# A nanobody against a Klebsiella oxytoca NUMOD4 domain-containing protein

A tryptophan near the N-terminus marked the binding site on this NUMOD4 domain-containing protein from Klebsiella oxytoca. It lay in a strand and offered its backbone to the nanobody's CDR3 loop. Every structure and binding effect described here was computed, and none was measured.

Target sequence: MTDEIWLEIEGFEGRYEISNFGRVRSVGRFVNMMRRNGIIGKKWKKEKILKTHTWGAPYPGIVLLSDDMKRHRKAIHQLVAKAFLPNPMGYLIVDHIDSNSHNARVDNLRWCTAGQNIEFAYQSGNRKLGKEHHFAKLPRNESGFCQKE

Starting nanobody: QVQLVETGGGLVQAGGSLRLSCAASGRAVSDINIAWFRQAPGTEREFVALILLIGAIKYADSVKGRFVISRDNDKNMAYLQMNSLKSEDTAIYYCGASKSTDMPYYKRTSLFDYWGQGTQVTVSS

Predicted complex (target, then binder):
């Protein structure tokens, strides 16, 4: 059995964490609360596994609150990949290896280029963009070039 | 239960390279989280690099692109390849380990229960 590992979410440190299983939790912490007499007290807010939603998307997502109380919609598979998968090539697409977009476990995710972006570059007539030799050496999948692993 | 021994420290000129090794015993390196920290005189231990038991890797911003953490499961070793060394990299380097799955604050020494003795790295101009 693979152990569940929790890491901080960039930009939400001290508030939310992401696991390699695709779960998000709120961090246990003390929060300030205003009492009726005007004195600021402290209340323990316990750790909680948060519910995910699709909102009509093909993959699960969640709303996270930043320190300035703004709401941020995040795709779970993006949070997992950013926390756990190296991305030295700076790819933008997170692909589901088993094609099940609800499976956001890290071992089902990989960073990829968009196949359309590569095809668009070829169709634009820029023969020096990703010369044949260079692209022929990159791994490929249905979504374009992907990092191995 | 986990014992860690660092080797590979020494004196090196700026711009040079050095590889540190961390020999682990008592547990397989594939079952523990292993980190490198460093401490210059008059400072606290500072996070350098981490390899999680599941293989995910993290680096401090100051070493990204210059340092590479790795492990060899057959030899039960972890390594820190240090390239393009600078004088500010001078420190005692420590290998730390944790069996915990709760690693959100991996930059803090308190998450690591096992430590080696340290190995000195000195970068001269």
């Amino acid at each position: 059995m693979t152990d569940e590992i929790w890491l901080e979410i960039e930009g939400f440190e001290g508030r939310y964490e992401i696991s390699n299983f695709g779960r998000v939790r709120s961090v246990g912490r003390f929060v300030n609360m205003m009492r009726r007499n005007g004195i600021i007290g402290k209340k323990w807010k316990k750790e909680k596994i948060l519910k995910t939603h699709t909102w009509g998307a093909p993959y699960p997502g969640i709303v996270l609150l930043s320190d300035d109380m703004k709401r941020h919609r995040k795709a779970i598979h993006q949070l997992v990949a950013k926390a756990f998968l190296p991305n030295p090539m700076g790819y933008l697409i997170v692909d589901h290896i088993d094609s099940n977009s609800h499976n956001a476990r890290v071992d089902n995710l990989r960073w990829c280029t968009a196949g359309q972006n590569i095809e668009f570059a070829y169709q634009s007539g820029n023969r020096k963009l990703g010369k044949e030799h260079h692209f022929a050496k990159l791994p490929r999948n249905e979504s374009g070039f992907c990092q191995k692993e | 239960q986990v014992q860690l021994v660092e080797t590979g420290g020494g004196l090196v000129q700026a711009g040079g390279s050095l590889r540190l090794s961390c020999a682990a015993s008592g547990r397989a390196v594939s079952d523990i989280n292993i980190a490198w920290f460093r401490q210059a005189p008059g400072t606290e231990r500072e996070f350098v690099a981490l390899i999680l038991l599941i293989g995910a890797i993290k680096y401090a911003d100051s070493v990204k692109g210059r340092f590479v953490i790795s492990r060899d499961n057959d030899k039960n070793m972890a390594y820190l390849q240090m390239n393009s060394l600078k004088s500010e990299d001078t420190a005692i380097y420590y290998c730390g380990a944790s069996k915990s799955t709760d690693m959100p604050y991996y930059k803090r020494t308190s998450l690591f229960d096992y430590w080696g003795q340290g190995t000195q790295v000195t970068v001269s101009s």

Residues were numbered sequentially along each chain, without an antibody numbering scheme. At the outset, the binder's Thr101 and Met103 formed backbone hydrogen bonds with that tryptophan, target Trp6, while Asp102 made a salt bridge with target Arg25. In CDR2, Leu52 lay against target Ile5, Leu7 and Phe84. Each mutant carried one binder substitution and was compared with the running best, initially the starting nanobody.

## The Trp6 strand and the neighbouring hydrophobic patch

With p.Thr101His in CDR3, predicted affinity fell. Threonine had rested on target Asp3 and Ile5 while pairing with Trp6, and the mutant could not be placed reliably. A compact, β-branched residue may suit this strand pairing better than a ring does.

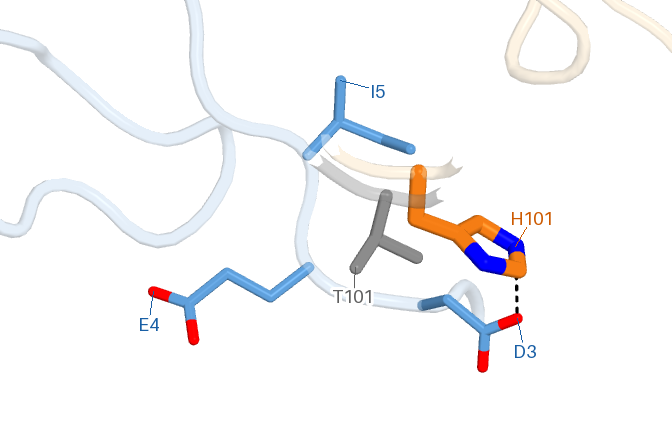
Binder p.Thr101His near target Asp3, Glu4 and Ile5, with the old side chain in gray, the new one in orange and target residues in blue. Here and below, any dashes link polar atoms that lie close in one sampled model; only those that persist from model to model count as bonds in the text.

The CDR2 substitution p.Ile54Asp sent predicted affinity down sharply. Isoleucine had touched target Thr2, Ile5, Asn20 and Phe84, whereas aspartate yielded no dependable complex. Burying a carboxylate between Ile5 and Phe84 would probably be costly.

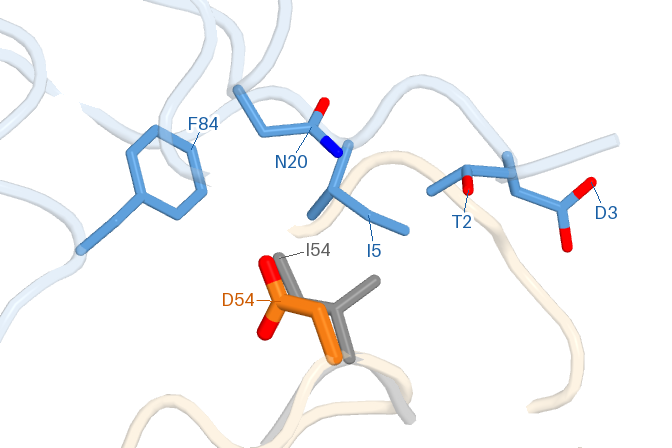
Binder p.Ile54Asp, overlaid on the earlier design's pose, with target Thr2, Asp3, Ile5, Asn20 and Phe84.

After p.Pro104Thr in CDR3, predicted affinity rose, and this mutant became the running best. Proline had leaned on target Glu17. Threonine kept that contact, hydrogen-bonded to Glu17, reached Glu8 and paired its backbone with Trp6, plausibly because it has the amide hydrogen that proline lacks. Elsewhere, binder Met103 gained contact with target Ile5, Thr101 lost Asp3, and Asp102 came near the similarly charged Glu17.

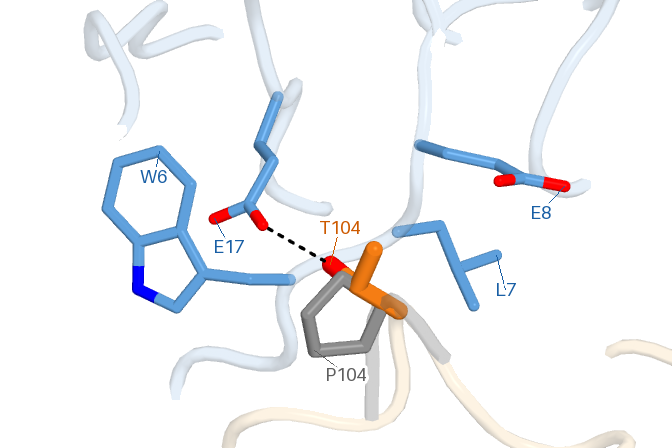
Binder p.Pro104Thr with target Trp6, Leu7, Glu8 and Glu17.

## CDR2 beside target Ala83 and Phe84

For p.Ala56Tyr, the fall in predicted affinity was large. Alanine's methyl group had sat against target Phe84, and no trustworthy arrangement emerged with tyrosine. The spot appeared too confined for an aromatic ring.

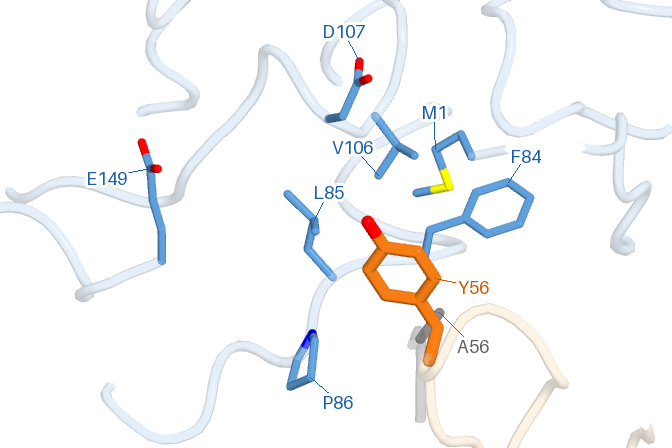
Binder p.Ala56Tyr with target Met1, Phe84, Leu85, Pro86, Val106, Asp107 and Glu149.

Next door, p.Gly55Asp left predicted affinity essentially unchanged and was not kept. Neither glycine nor aspartate touched the target consistently, so the added charge presumably remained in solvent.

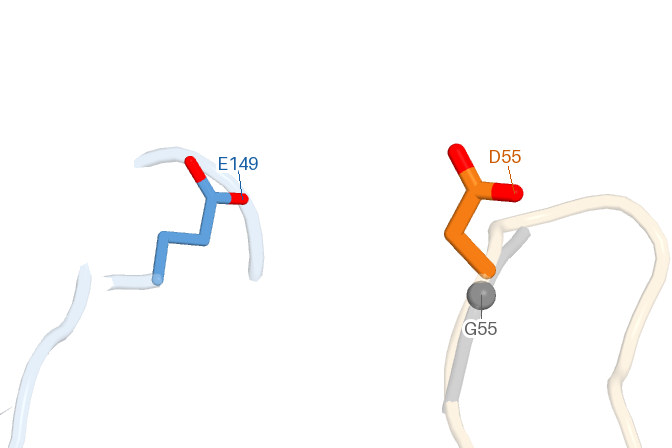
Binder p.Gly55Asp with target Glu149.

Introducing p.Lys58Ser lowered predicted affinity steeply. Lysine had hydrogen-bonded to the backbone of Ala83, in a target helix, and with serine the binding mode became uncertain. Serine was probably too short to span that distance.

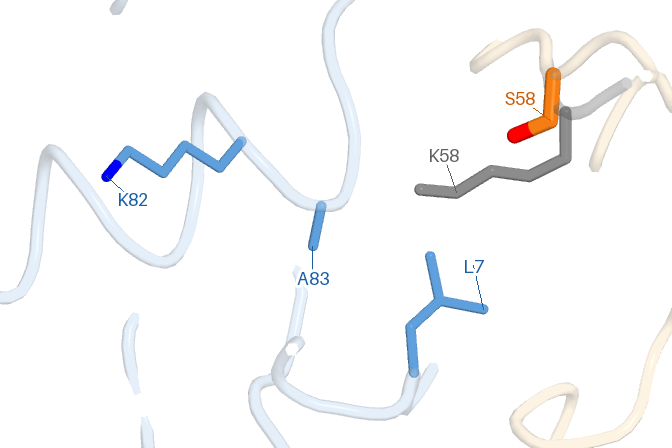
Binder p.Lys58Ser with target Leu7, Lys82 and Ala83.

## Target Leu7 and the surface around Asp3

The CDR3 mutant p.Tyr106His showed a fall in predicted affinity. Tyrosine had lain against target Leu7, which histidine only grazed. The smaller, more polar ring likely covered the leucine less well.

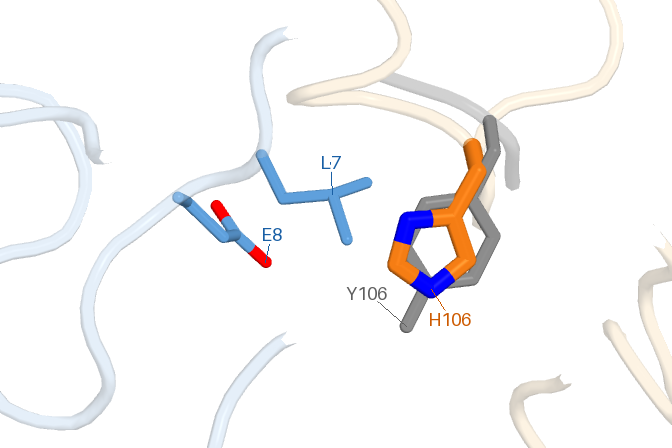
Binder p.Tyr106His with target Leu7 and Glu8.

In CDR2, p.Leu53Glu raised predicted affinity and joined Thr104 in the running best. Leucine had by then been touching target Asp3 and Ile5. Glutamate touched the same residues but brought its negative charge close to Asp3, which would ordinarily be unfavourable. The contacts did not explain the gain.

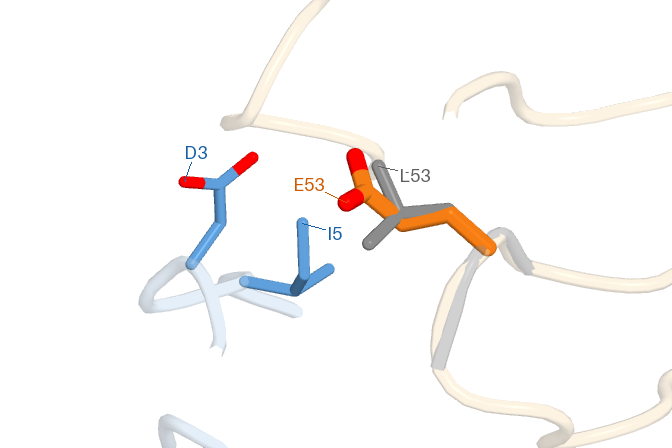
Binder p.Leu53Glu with target Asp3 and Ile5.

When p.Thr101His was tried on this newer background, predicted affinity again fell. This time histidine retained threonine's Ile5 contact and backbone bond to Trp6, and it also reached target Asp3. No lost contact accounted for the fall, although histidine may have fitted the local backbone shape less well.

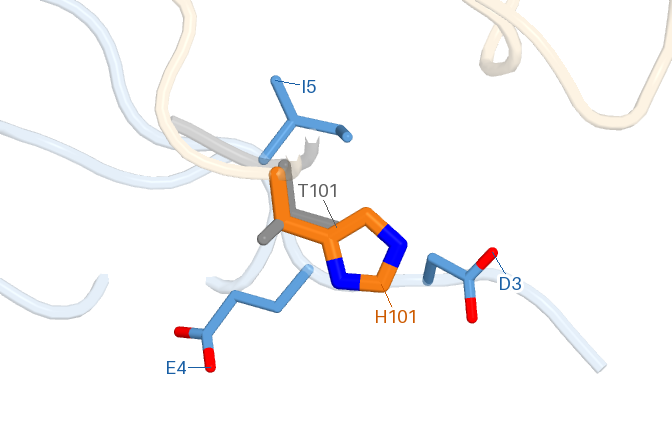
Binder p.Thr101His beside target Asp3, Glu4 and Ile5.

## CDR3 near Glu17 and CDR2 near Ile5

The reversion p.Thr104Pro brought predicted affinity down. Proline still touched target Glu8 and Glu17 and added Leu7, but threonine's hydrogen bond to Glu17 disappeared. Binder Thr101 regained target Asp3, and Asp102 was no longer close to Glu17. These apparent benefits did not compensate, suggesting that the lost bond or proline's constrained backbone mattered more.

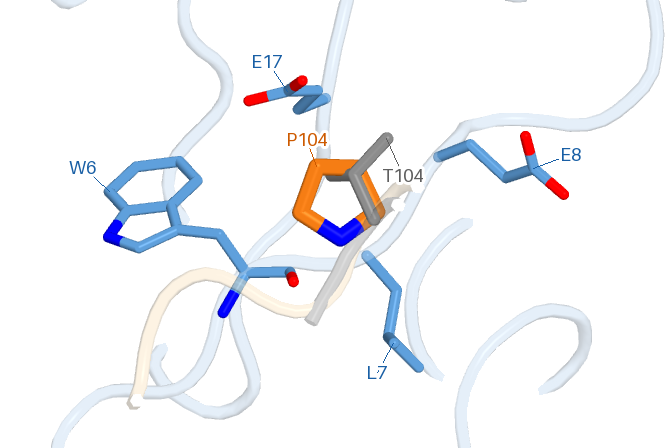
Binder p.Thr104Pro with target Trp6, Leu7, Glu8 and Glu17.

With p.Ile54Val, predicted affinity fell as well. Isoleucine had spanned target Ile5, Asn20 and Phe84; valine kept Ile5 and touched Thr2, but lost Asn20 and Phe84. Together with the aspartate mutant, this suggested that the position needed reach as well as hydrophobicity.

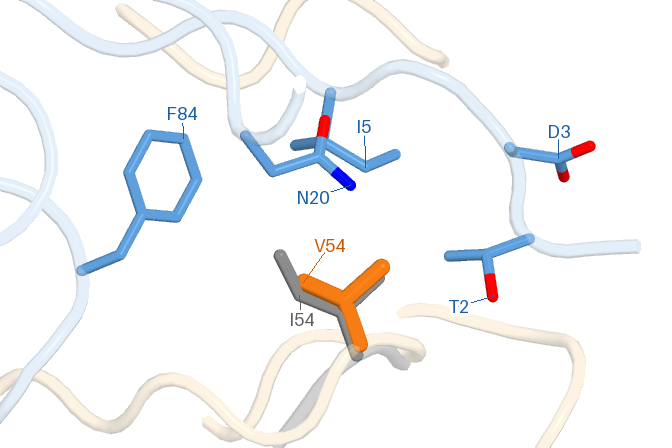
Binder p.Ile54Val with target Thr2, Asp3, Ile5, Asn20 and Phe84.

## The loop margins and the approach to Phe84

The CDR3 substitution p.Ser100Trp caused a large fall in predicted affinity. Serine had merely brushed target Ile5, yet the tryptophan mutant had no reliable docking position. The contacts offered little explanation, though the bulky indole may have disturbed the loop itself.

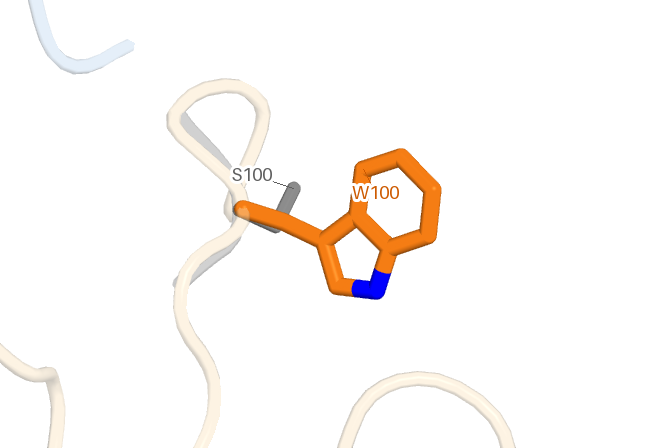
Binder p.Ser100Trp, with no target residue near enough to be drawn.

In CDR2, p.Ile57Pro also cut predicted affinity heavily. Isoleucine had made only glancing contact with target Phe84, and proline left the complex ill-defined. Proline may have distorted the backbone that positioned binder Ala56 and Lys58.

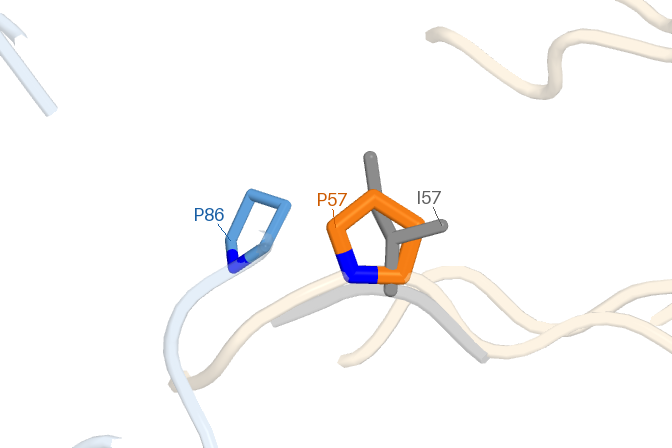
Binder p.Ile57Pro, overlaid on the earlier design's pose, with target Pro86.

With p.Ala56Asp, predicted affinity fell far below that of the running best. Alanine had been in contact with target Phe84, and aspartate, like tyrosine before it, gave no convincing placement. Both results fitted a tight, nonpolar spot with little tolerance for bulk or charge.

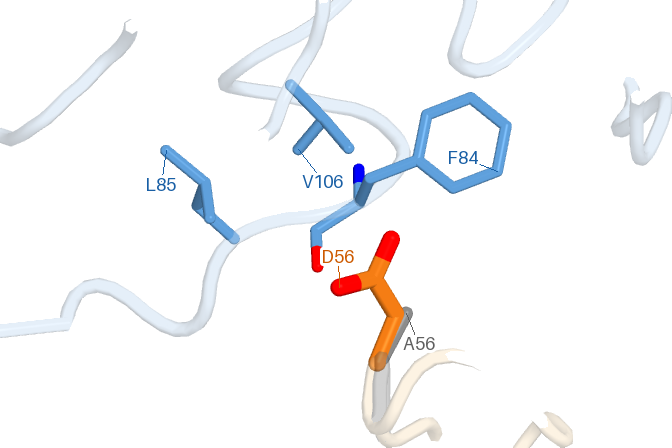
Binder p.Ala56Asp, overlaid on the earlier design's pose, with target Phe84, Leu85 and Val106.

## CDR3 along target Ile5 to Glu8

For p.Thr101Trp, predicted affinity fell sharply. Threonine had held target Ile5 and the Trp6 backbone, whereas the mutant's position on the target was unresolved. Histidine had fared poorly here and the larger tryptophan more so, consistent with limited room.

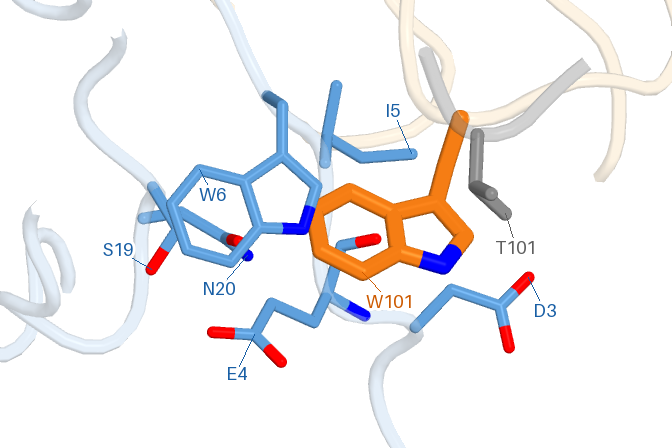
Binder p.Thr101Trp, overlaid on the earlier design's pose, with target Asp3, Glu4, Ile5, Trp6, Ser19 and Asn20.

The substitution p.Thr104Ala made predicted affinity rise, and it was carried forward. Alanine gave up the hydrogen bond to target Glu17 but still touched Glu8 and Glu17. It added Leu7 and a backbone bond to Trp6, which threonine had no longer shown on this background. Binder Asp102 also lost its proximity to Glu17. The Glu17 bond thus seemed dispensable, and a small residue with a free backbone amide best explained the order of alanine, threonine and proline.

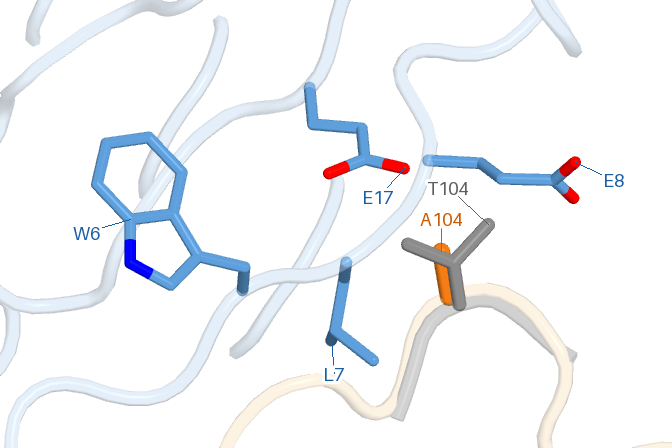
Binder p.Thr104Ala with target Trp6, Leu7, Glu8 and Glu17.

## The complex and the target's preferences

The overall best design differed from the start by p.Leu53Glu and p.Pro104Ala. Its predicted affinity was far higher, and its interface was modelled with confidence.

Final nanobody: QVQLVETGGGLVQAGGSLRLSCAASGRAVSDINIAWFRQAPGTEREFVALILEIGAIKYADSVKGRFVISRDNDKNMAYLQMNSLKSEDTAIYYCGASKSTDMAYYKRTSLFDYWGQGTQVTVSS

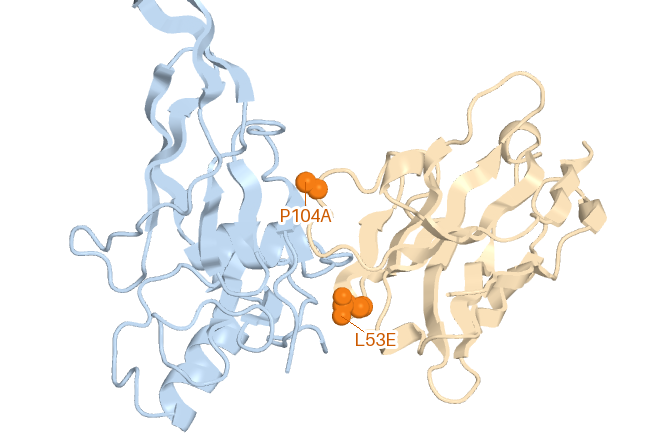
The whole final complex, with the target in pale blue, the binder in pale orange and the side chains that differ from the start as orange spheres.

The predictions favoured a CDR3 that paired its backbone with target Trp6 through binder Thr101, Met103 and Ala104. They preferred compact threonine at 101, a small non-proline residue at 104, and tyrosine at 106 to cover target Leu7. In CDR2, they favoured a full-length hydrophobic isoleucine at 54 between target Ile5 and Phe84, alanine at 56 against Phe84, and a long lysine at 58 reaching the Ala83 backbone. Binder Leu52 and the salt bridge from Asp102 to target Arg25 persisted but were never varied.

Negative charge was tolerated at binder position 55 and favoured at 53, the latter for unclear reasons. The changes to avoid, by these predictions, were aspartate at 54 or 56, large rings at 56, 100 or 101, proline at 57 or 104, and smaller side chains at 54, 58 or 106.